The surface this binder covers lies mostly along a helix of its target, a BLUF domain-containing protein from Brevundimonas. Isoleucine, leucine and phenylalanine side chains form a greasy strip there, with a threonine, an aspartate and histidines close by. The binder is a 76-residue helical miniprotein.

Target sequence: MNTLDQLVYCSRSRLAPDDEAAAMVDIVHVAAFLNARNGVTGALALQDGVFVQCLEGSPTALDILMLHLHFDERHEEIEVMARGRIERRAFPAWGMTAPAQAQCGVLSRLIAQRSDDLTAWRGAMGALLAEPA

Starting binder sequence: MSPEEELAILTEFFEYLKANIPNPRVYRVFLKNLKEVPKFIRLLNLVFGGSDLVKQEDVEAAIRLYEKIKREVAEQ

Computed backbone of the complex, before any changes:
């Protein structure tokens, strides 16, 4: 049986909006590369100047991704909010919110509270991705 | 060196990086090698992803980098 973990991390953006878009592209490129090789899926949001990622994959794939983040000079302060075992992917078709659409009161509260509730993070991210443009 | 021996060394280096992120003495040596450490991490994606694109020169560079880091840590 393949072990599947889910991890939520936040990183704060101190970049201008144009630079934030480039940073989101870089983050997606790393995740997409791991998805092609190691089956990493997930969701990315930029909310209140905070990048929020919910990632799913094998423990090894997530460990390699976290190493990338530790040594990426463009990331400021990364905080892992929650990590846990899951039985089924919540975001099997990788999703990314547009910055103008990342306005979720629940997600803002989770960020401010520094919540460790993986289920709450997953729910907030899922709700954002389900909203029509 | 055989491919099996090389994989074992790359795996050891991967575990070494993970184990020593919280160790300031070692982590500062990782930071002194910021041009090379990310290249090794990208190699790990290829190796553990089963890619045919793994280049032998990149494997050899990673092995040399691990030896260099261990030496630099010992010299601190």

In the starting design, the binder's first helix lays F14, L17 and K18 against the area around target L67, and K18 forms a salt bridge with target D63. Binder I21, in the following loop, reaches target L67, H70 and F71. From the second helix, Y27 and F30 meet target F71, while V37, I41, L44 and F48 of the third helix follow the strip from target F71 back to I64.

Nothing here is measured: the structures are predictions, and every effect on binding is a computed judgment of the modelled interface. Each variant is built on the running best and compared with it, beginning with the starting design.

## Reversing a charge at position 42

What does R to D at position 42, in the binder's third helix, do? Predicted affinity is far lower. The arginine has no consistent contact with the target, and with aspartate the binder can no longer be placed reliably, so the contacts cannot explain the drop. The starting design remains the running best.

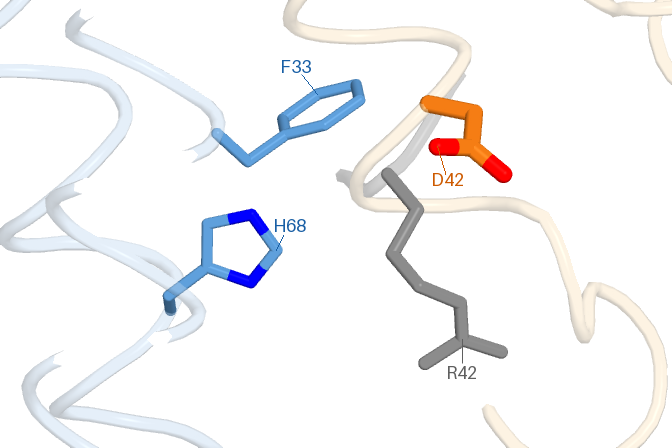
R to D at position 42, with the variant laid onto the earlier design's pose, showing the old side chain in gray, the new one in orange and target F33 and H68 in blue. Only one of the repeated predictions is pictured each time, with dashes for its possible hydrogen bonds; a bond that most other predictions lack is treated as absent in the text.

## A longer polar residue at position 51

Does S to Q at position 51, in a binder loop, make a difference? Predicted affinity is about the same. Serine only grazes target R37, and glutamine does no more despite its longer reach. The substitution is not carried forward.

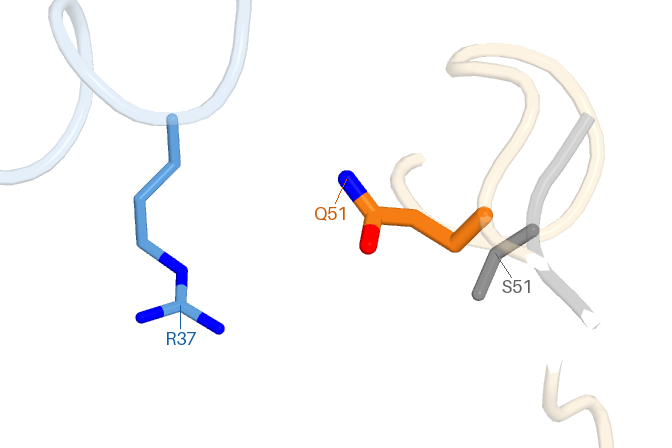
S to Q at position 51 near target R37, with the old binder laid onto the new pose.

## Neighbors in the third helix

What happens when I to L at position 41 is combined with R to D at position 42? The pair is computed to be favorable. Binder I41 rests against target L67, H68 and F71, and leucine keeps L67 and H68 while giving up F71. Next door, D42 forms a hydrogen bond to target H68, where the arginine had no regular partner.

The same aspartate is computed to be very unfavorable beside isoleucine, so the residue at 41 matters when D42 is present. Leucine branches farther from the backbone, which may let the helix settle where the aspartate can reach the histidine. Whether leucine would help alone is untested. Both substitutions enter the running best.

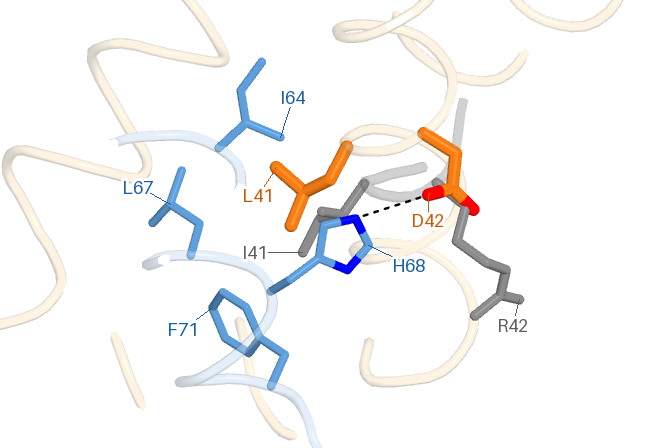
I to L at position 41 and R to D at position 42, with target I64, L67, H68 and F71.

## Histidine at position 34

How does the design respond to L to H at position 34, early in the third helix? Predicted affinity is higher. The leucine brushes target F71 and E73, and the histidine only brushes F71, so direct contact offers little explanation. Binder P38, a turn along the helix, now sits against target F71, however, and the benefit may come from a small adjustment in how the helix meets that ring. H34 is carried forward.

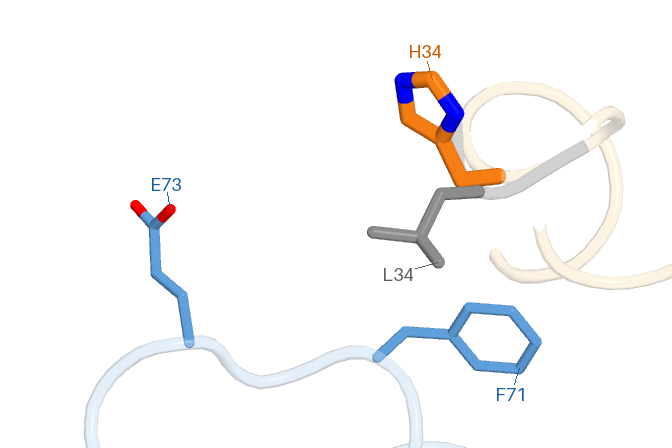
L to H at position 34, with target F71 and E73.

## Arginine at position 27

What follows from Y to R at position 27, in the second helix? The substitution is computed to be strongly unfavorable. The tyrosine lies against target H70 and forms a hydrogen bond to its backbone. Arginine holds no lasting contact, and the binder adopts a different pose. Although arginine can donate hydrogen bonds, its flexible chain seems a poor replacement for a rigid ring that both packs and positions a polar group. Y27 stays.

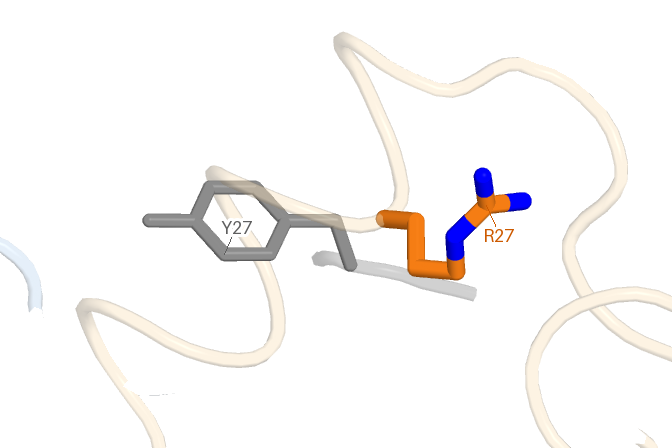
Y to R at position 27, with the old binder laid onto the new pose and no target residue near enough to draw.

## Histidine at position 14

How does F to H at position 14, an exchange of rings in the first helix, fare? It lowers predicted affinity. Phenylalanine nestles among target T60, D63, I64 and L67, whereas histidine only skims the same residues. The smaller, more polar ring probably covers this largely nonpolar patch less well and costs more to remove from water. The running best keeps F14.

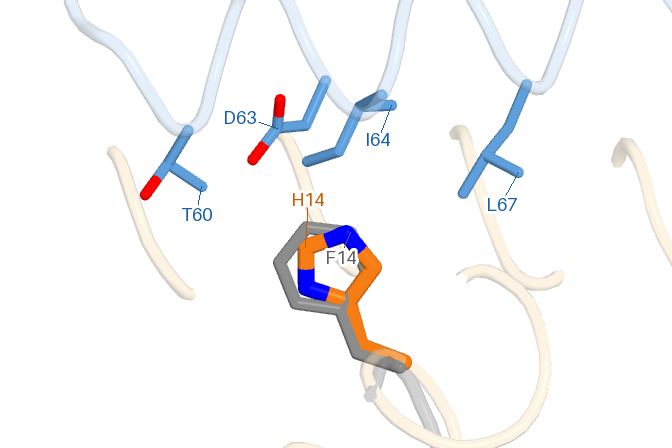
F to H at position 14, with target T60, D63, I64 and L67.

## Lysine at position 22

What is the effect of P to K at position 22, in the loop after the first helix? Predicted affinity is far higher. Neither residue makes a persistent contact with the target, so the contacts do not account for the gain. Proline restricts the backbone, and removing it might let the loop seat nearby binder residues I21 and Y27 more comfortably, though the added charge could also contribute. K22 joins L41, D42 and H34 in the running best.

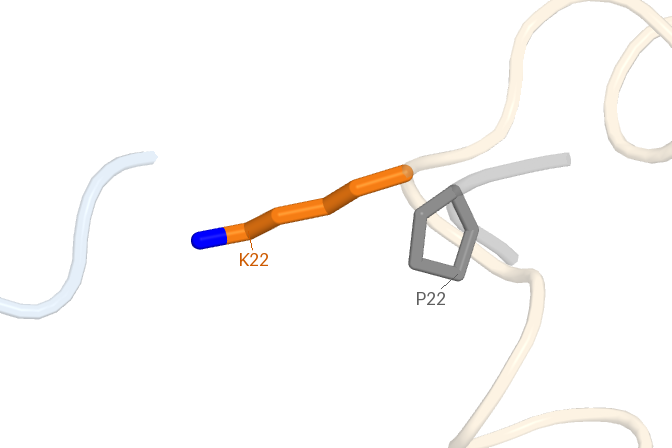
P to K at position 22, with no target residue close enough to be drawn.

## Lysine at position 34

Where does H to K at position 34 leave the design? The change is computed to be roughly neutral. In the current running best, H34 rests against target F71. Lysine preserves that contact and adds a salt bridge to target E73. An ion pair at the rim of an interface competes with water and ties down a flexible side chain, which may be why this one brings no net gain. H34 is retained.

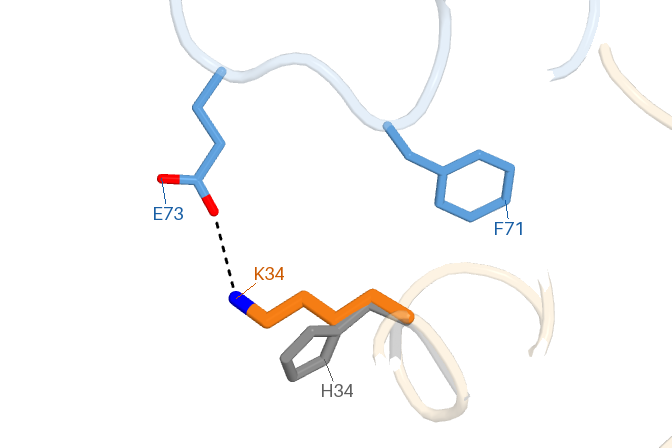
H to K at position 34, with target F71 and E73.

## Changes at positions 21 and 45

What comes of pairing I to R at position 21, in the loop, with N to H at position 45, in the third helix? Together they give a much lower predicted affinity. Arginine keeps the isoleucine's contacts with target L67 and H70 and adds a hydrogen bond to H70. Histidine likewise keeps the asparagine's contacts with target N38 and I64 and adds a hydrogen bond to N38.

Elsewhere, binder P38 loses its contact with target F71, and binder L41 loses one with target I64. The new hydrogen bonds may be too little to pay for that lost packing and for a charge beside target L67, but the cost cannot be assigned to either substitution alone. Neither is kept.

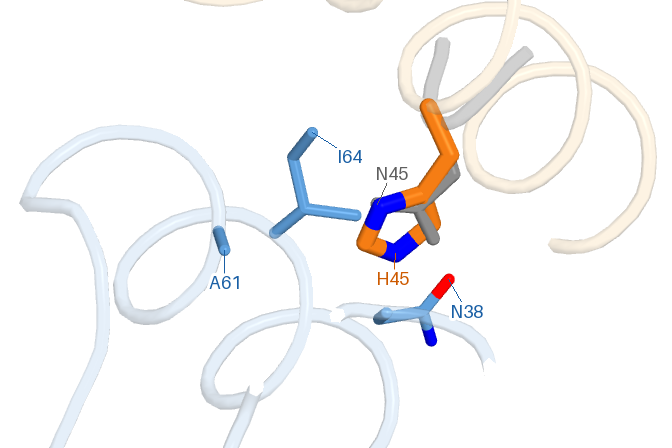
N to H at position 45, with target N38, A61 and I64.

## Methionine at position 14

What does F to M at position 14 bring? It is computed to be highly unfavorable. Phenylalanine spans target T60, D63, I64 and L67, while the methionine variant yields no trustworthy bound arrangement to compare. Since both side chains are nonpolar, the result suggests that the site needs the flat, rigid shape of the ring as well as its greasiness. The running best is unchanged.

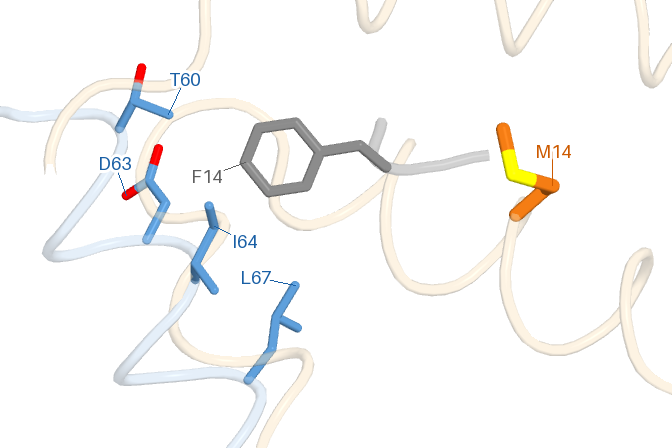
F to M at position 14, with the variant laid onto the earlier design's pose beside target T60, D63, I64 and L67.

## Asparagine at position 27

How does Y to N at position 27 compare with the running best? Its predicted affinity is lower. Asparagine forms a hydrogen bond to target H70, but the tyrosine's packing on that residue and its bond to the backbone are gone. Binder F48 picks up a contact with target I64 without making up the difference. A hydrogen bond alone appears to do only part of the tyrosine's job, and Y27 remains.

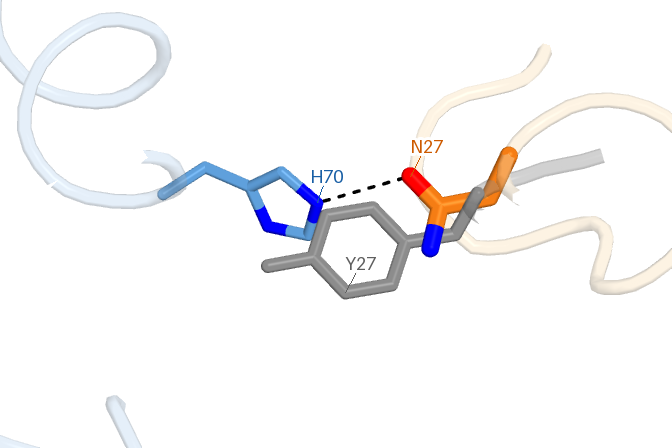
Y to N at position 27, with target H70.

## Asparagine at position 21

What about I to N at position 21? Predicted affinity falls steeply. The isoleucine lies against target L67 and H70, and with asparagine the binder's placement becomes too uncertain to read contacts from. The two side chains are broadly similar in size, so a likely cause is the polar amide taking the place of hydrocarbon beside a target leucine. The variant is set aside.

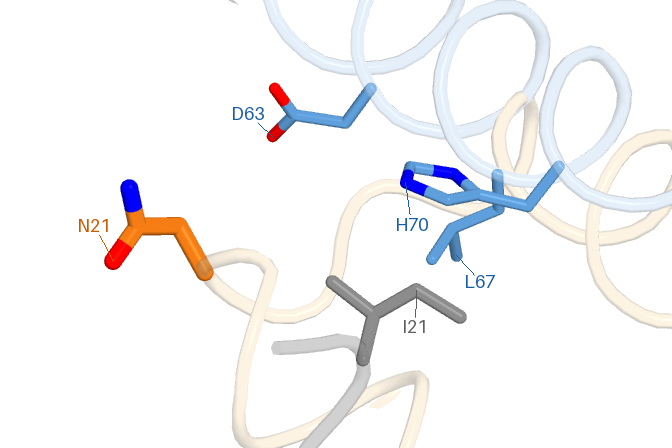
I to N at position 21, with the variant laid onto the earlier design's pose beside target D63, L67 and H70.

## Alanine at position 21

And how does I to A at position 21 turn out? This too is computed to be strongly unfavorable. Alanine hardly reaches target L67 and H70. Binder Y27 gains a contact with target F71, while binder P38 loses its own. Alanine is nonpolar, so the position appears to need enough bulk to fill the space as well as the appropriate chemistry. I21 stays in the running best.

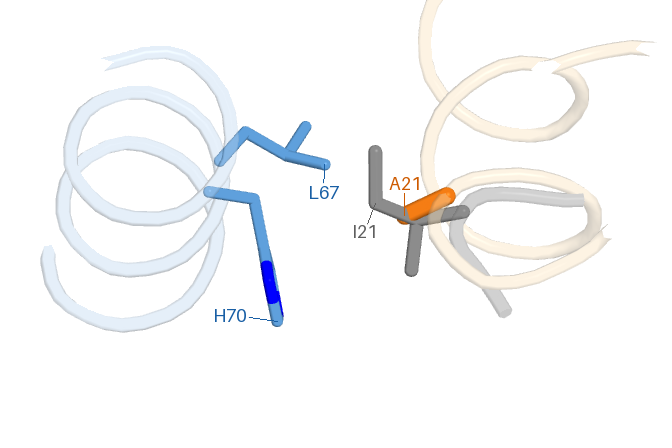
I to A at position 21, with target L67 and H70.

## Histidine at position 31

Does L to H at position 31, in the second helix, shift the balance? Predicted affinity is essentially unchanged. Histidine leans on target F71 as leucine does. Elsewhere, binder K22 gains a hydrogen bond to the backbone of target I78, and binder Y27 stops packing against target H70. The gain and loss may offset each other. The running best keeps L31.

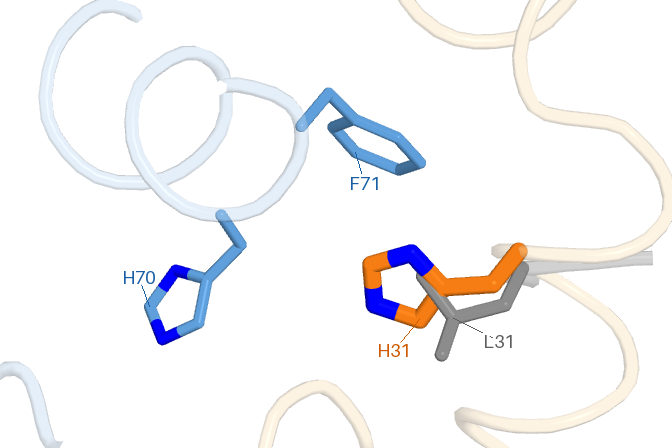
L to H at position 31, with target H70 and F71.

## Tryptophan at position 41

What results from L to W at position 41? The variant has a far lower predicted affinity. In the running best, leucine fits against target I64, L67 and H68, and tryptophan contacts all of these plus F71. Binder D42 also gains a salt bridge with target R37.

However, binder Y27 gives up both its packing and its backbone hydrogen bond at target H70, resting on target F71 instead, and binder V37 loses contact with F71. The bulky indole seems to rearrange the interface around it, at a price the new contacts do not cover. L41 is retained.

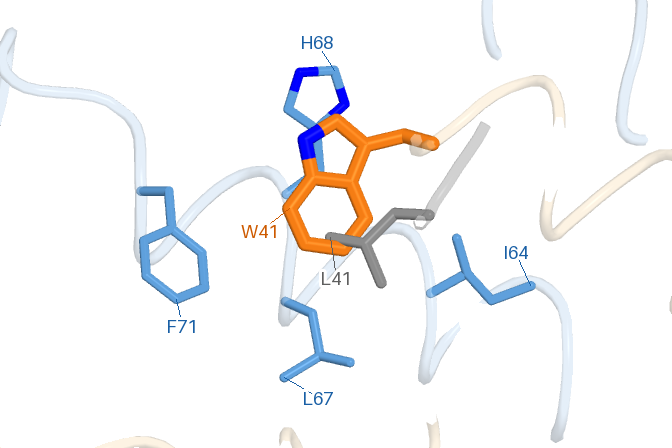
L to W at position 41, with target I64, L67, H68 and F71.

## Tryptophan at position 14

How does the interface take F to W at position 14? The substitution is computed to be unfavorable by a wide margin. Tryptophan still meets target D63, I64 and L67, but loses T60. Along the same binder helix, L17 comes away from target L67, and K18 loses both its packing and its salt bridge with target D63. The larger ring probably props this stretch of helix away from the target. F14 stays.

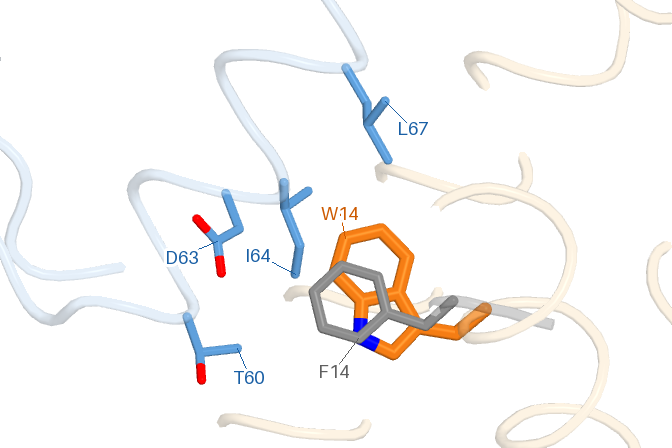
F to W at position 14, with target T60, D63, I64 and L67.

## The overall best design

The best design in the series carries P to K at position 22, L to H at position 34, I to L at position 41 and R to D at position 42. Its predicted affinity is far higher than that of the starting design, and its interface is modelled with confidence.

Final binder sequence: MSPEEELAILTEFFEYLKANIKNPRVYRVFLKNHKEVPKFLDLLNLVFGGSDLVKQEDVEAAIRLYEKIKREVAEQ

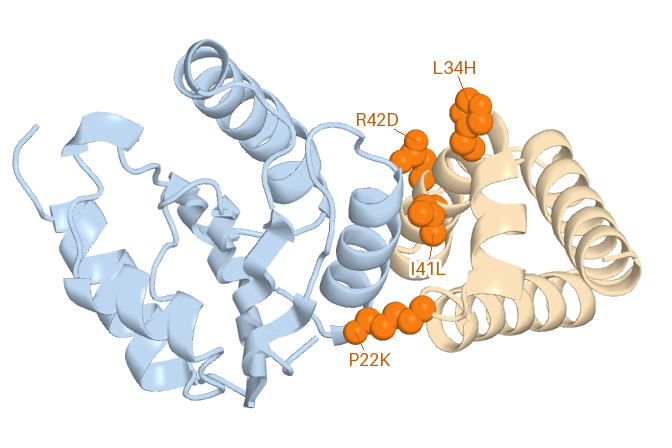
The whole final complex, with the target in pale blue, the binder in pale orange and the side chains that differ from the start as orange spheres.

## What this target wants

The predictions favor a binder that covers the strip of target I64, L67 and F71 with closely fitted nonpolar side chains. At binder position 14 they prefer phenylalanine to a more polar ring, a flexible chain or a larger ring. At position 21 they prefer the nonpolar bulk of isoleucine against target L67 and H70. At position 27 they prefer tyrosine, which both lies against target H70 and bonds to its backbone. Leucine suits position 41, and aspartate at 42, bonded to target H68, is favored with that leucine but not with isoleucine.

Around these, binder F30, L31, H34, V37 and P38 gather at target F71, K18 pairs with target D63, and L17, L44, N45 and F48 complete the cover. The rim allows more choice, with leucine or histidine at 31, histidine or lysine at 34, and serine or glutamine at 51 computed to be about equal. Loop residues deserve attention even without a steady contact, since lysine is strongly favored over proline at 22.

The predictions argue against small or polar residues at 21, against replacing the tyrosine at 27 with arginine or asparagine, and against tryptophan at 14 or 41. An added hydrogen bond or salt bridge is no guarantee of higher predicted affinity, particularly when packing is lost elsewhere.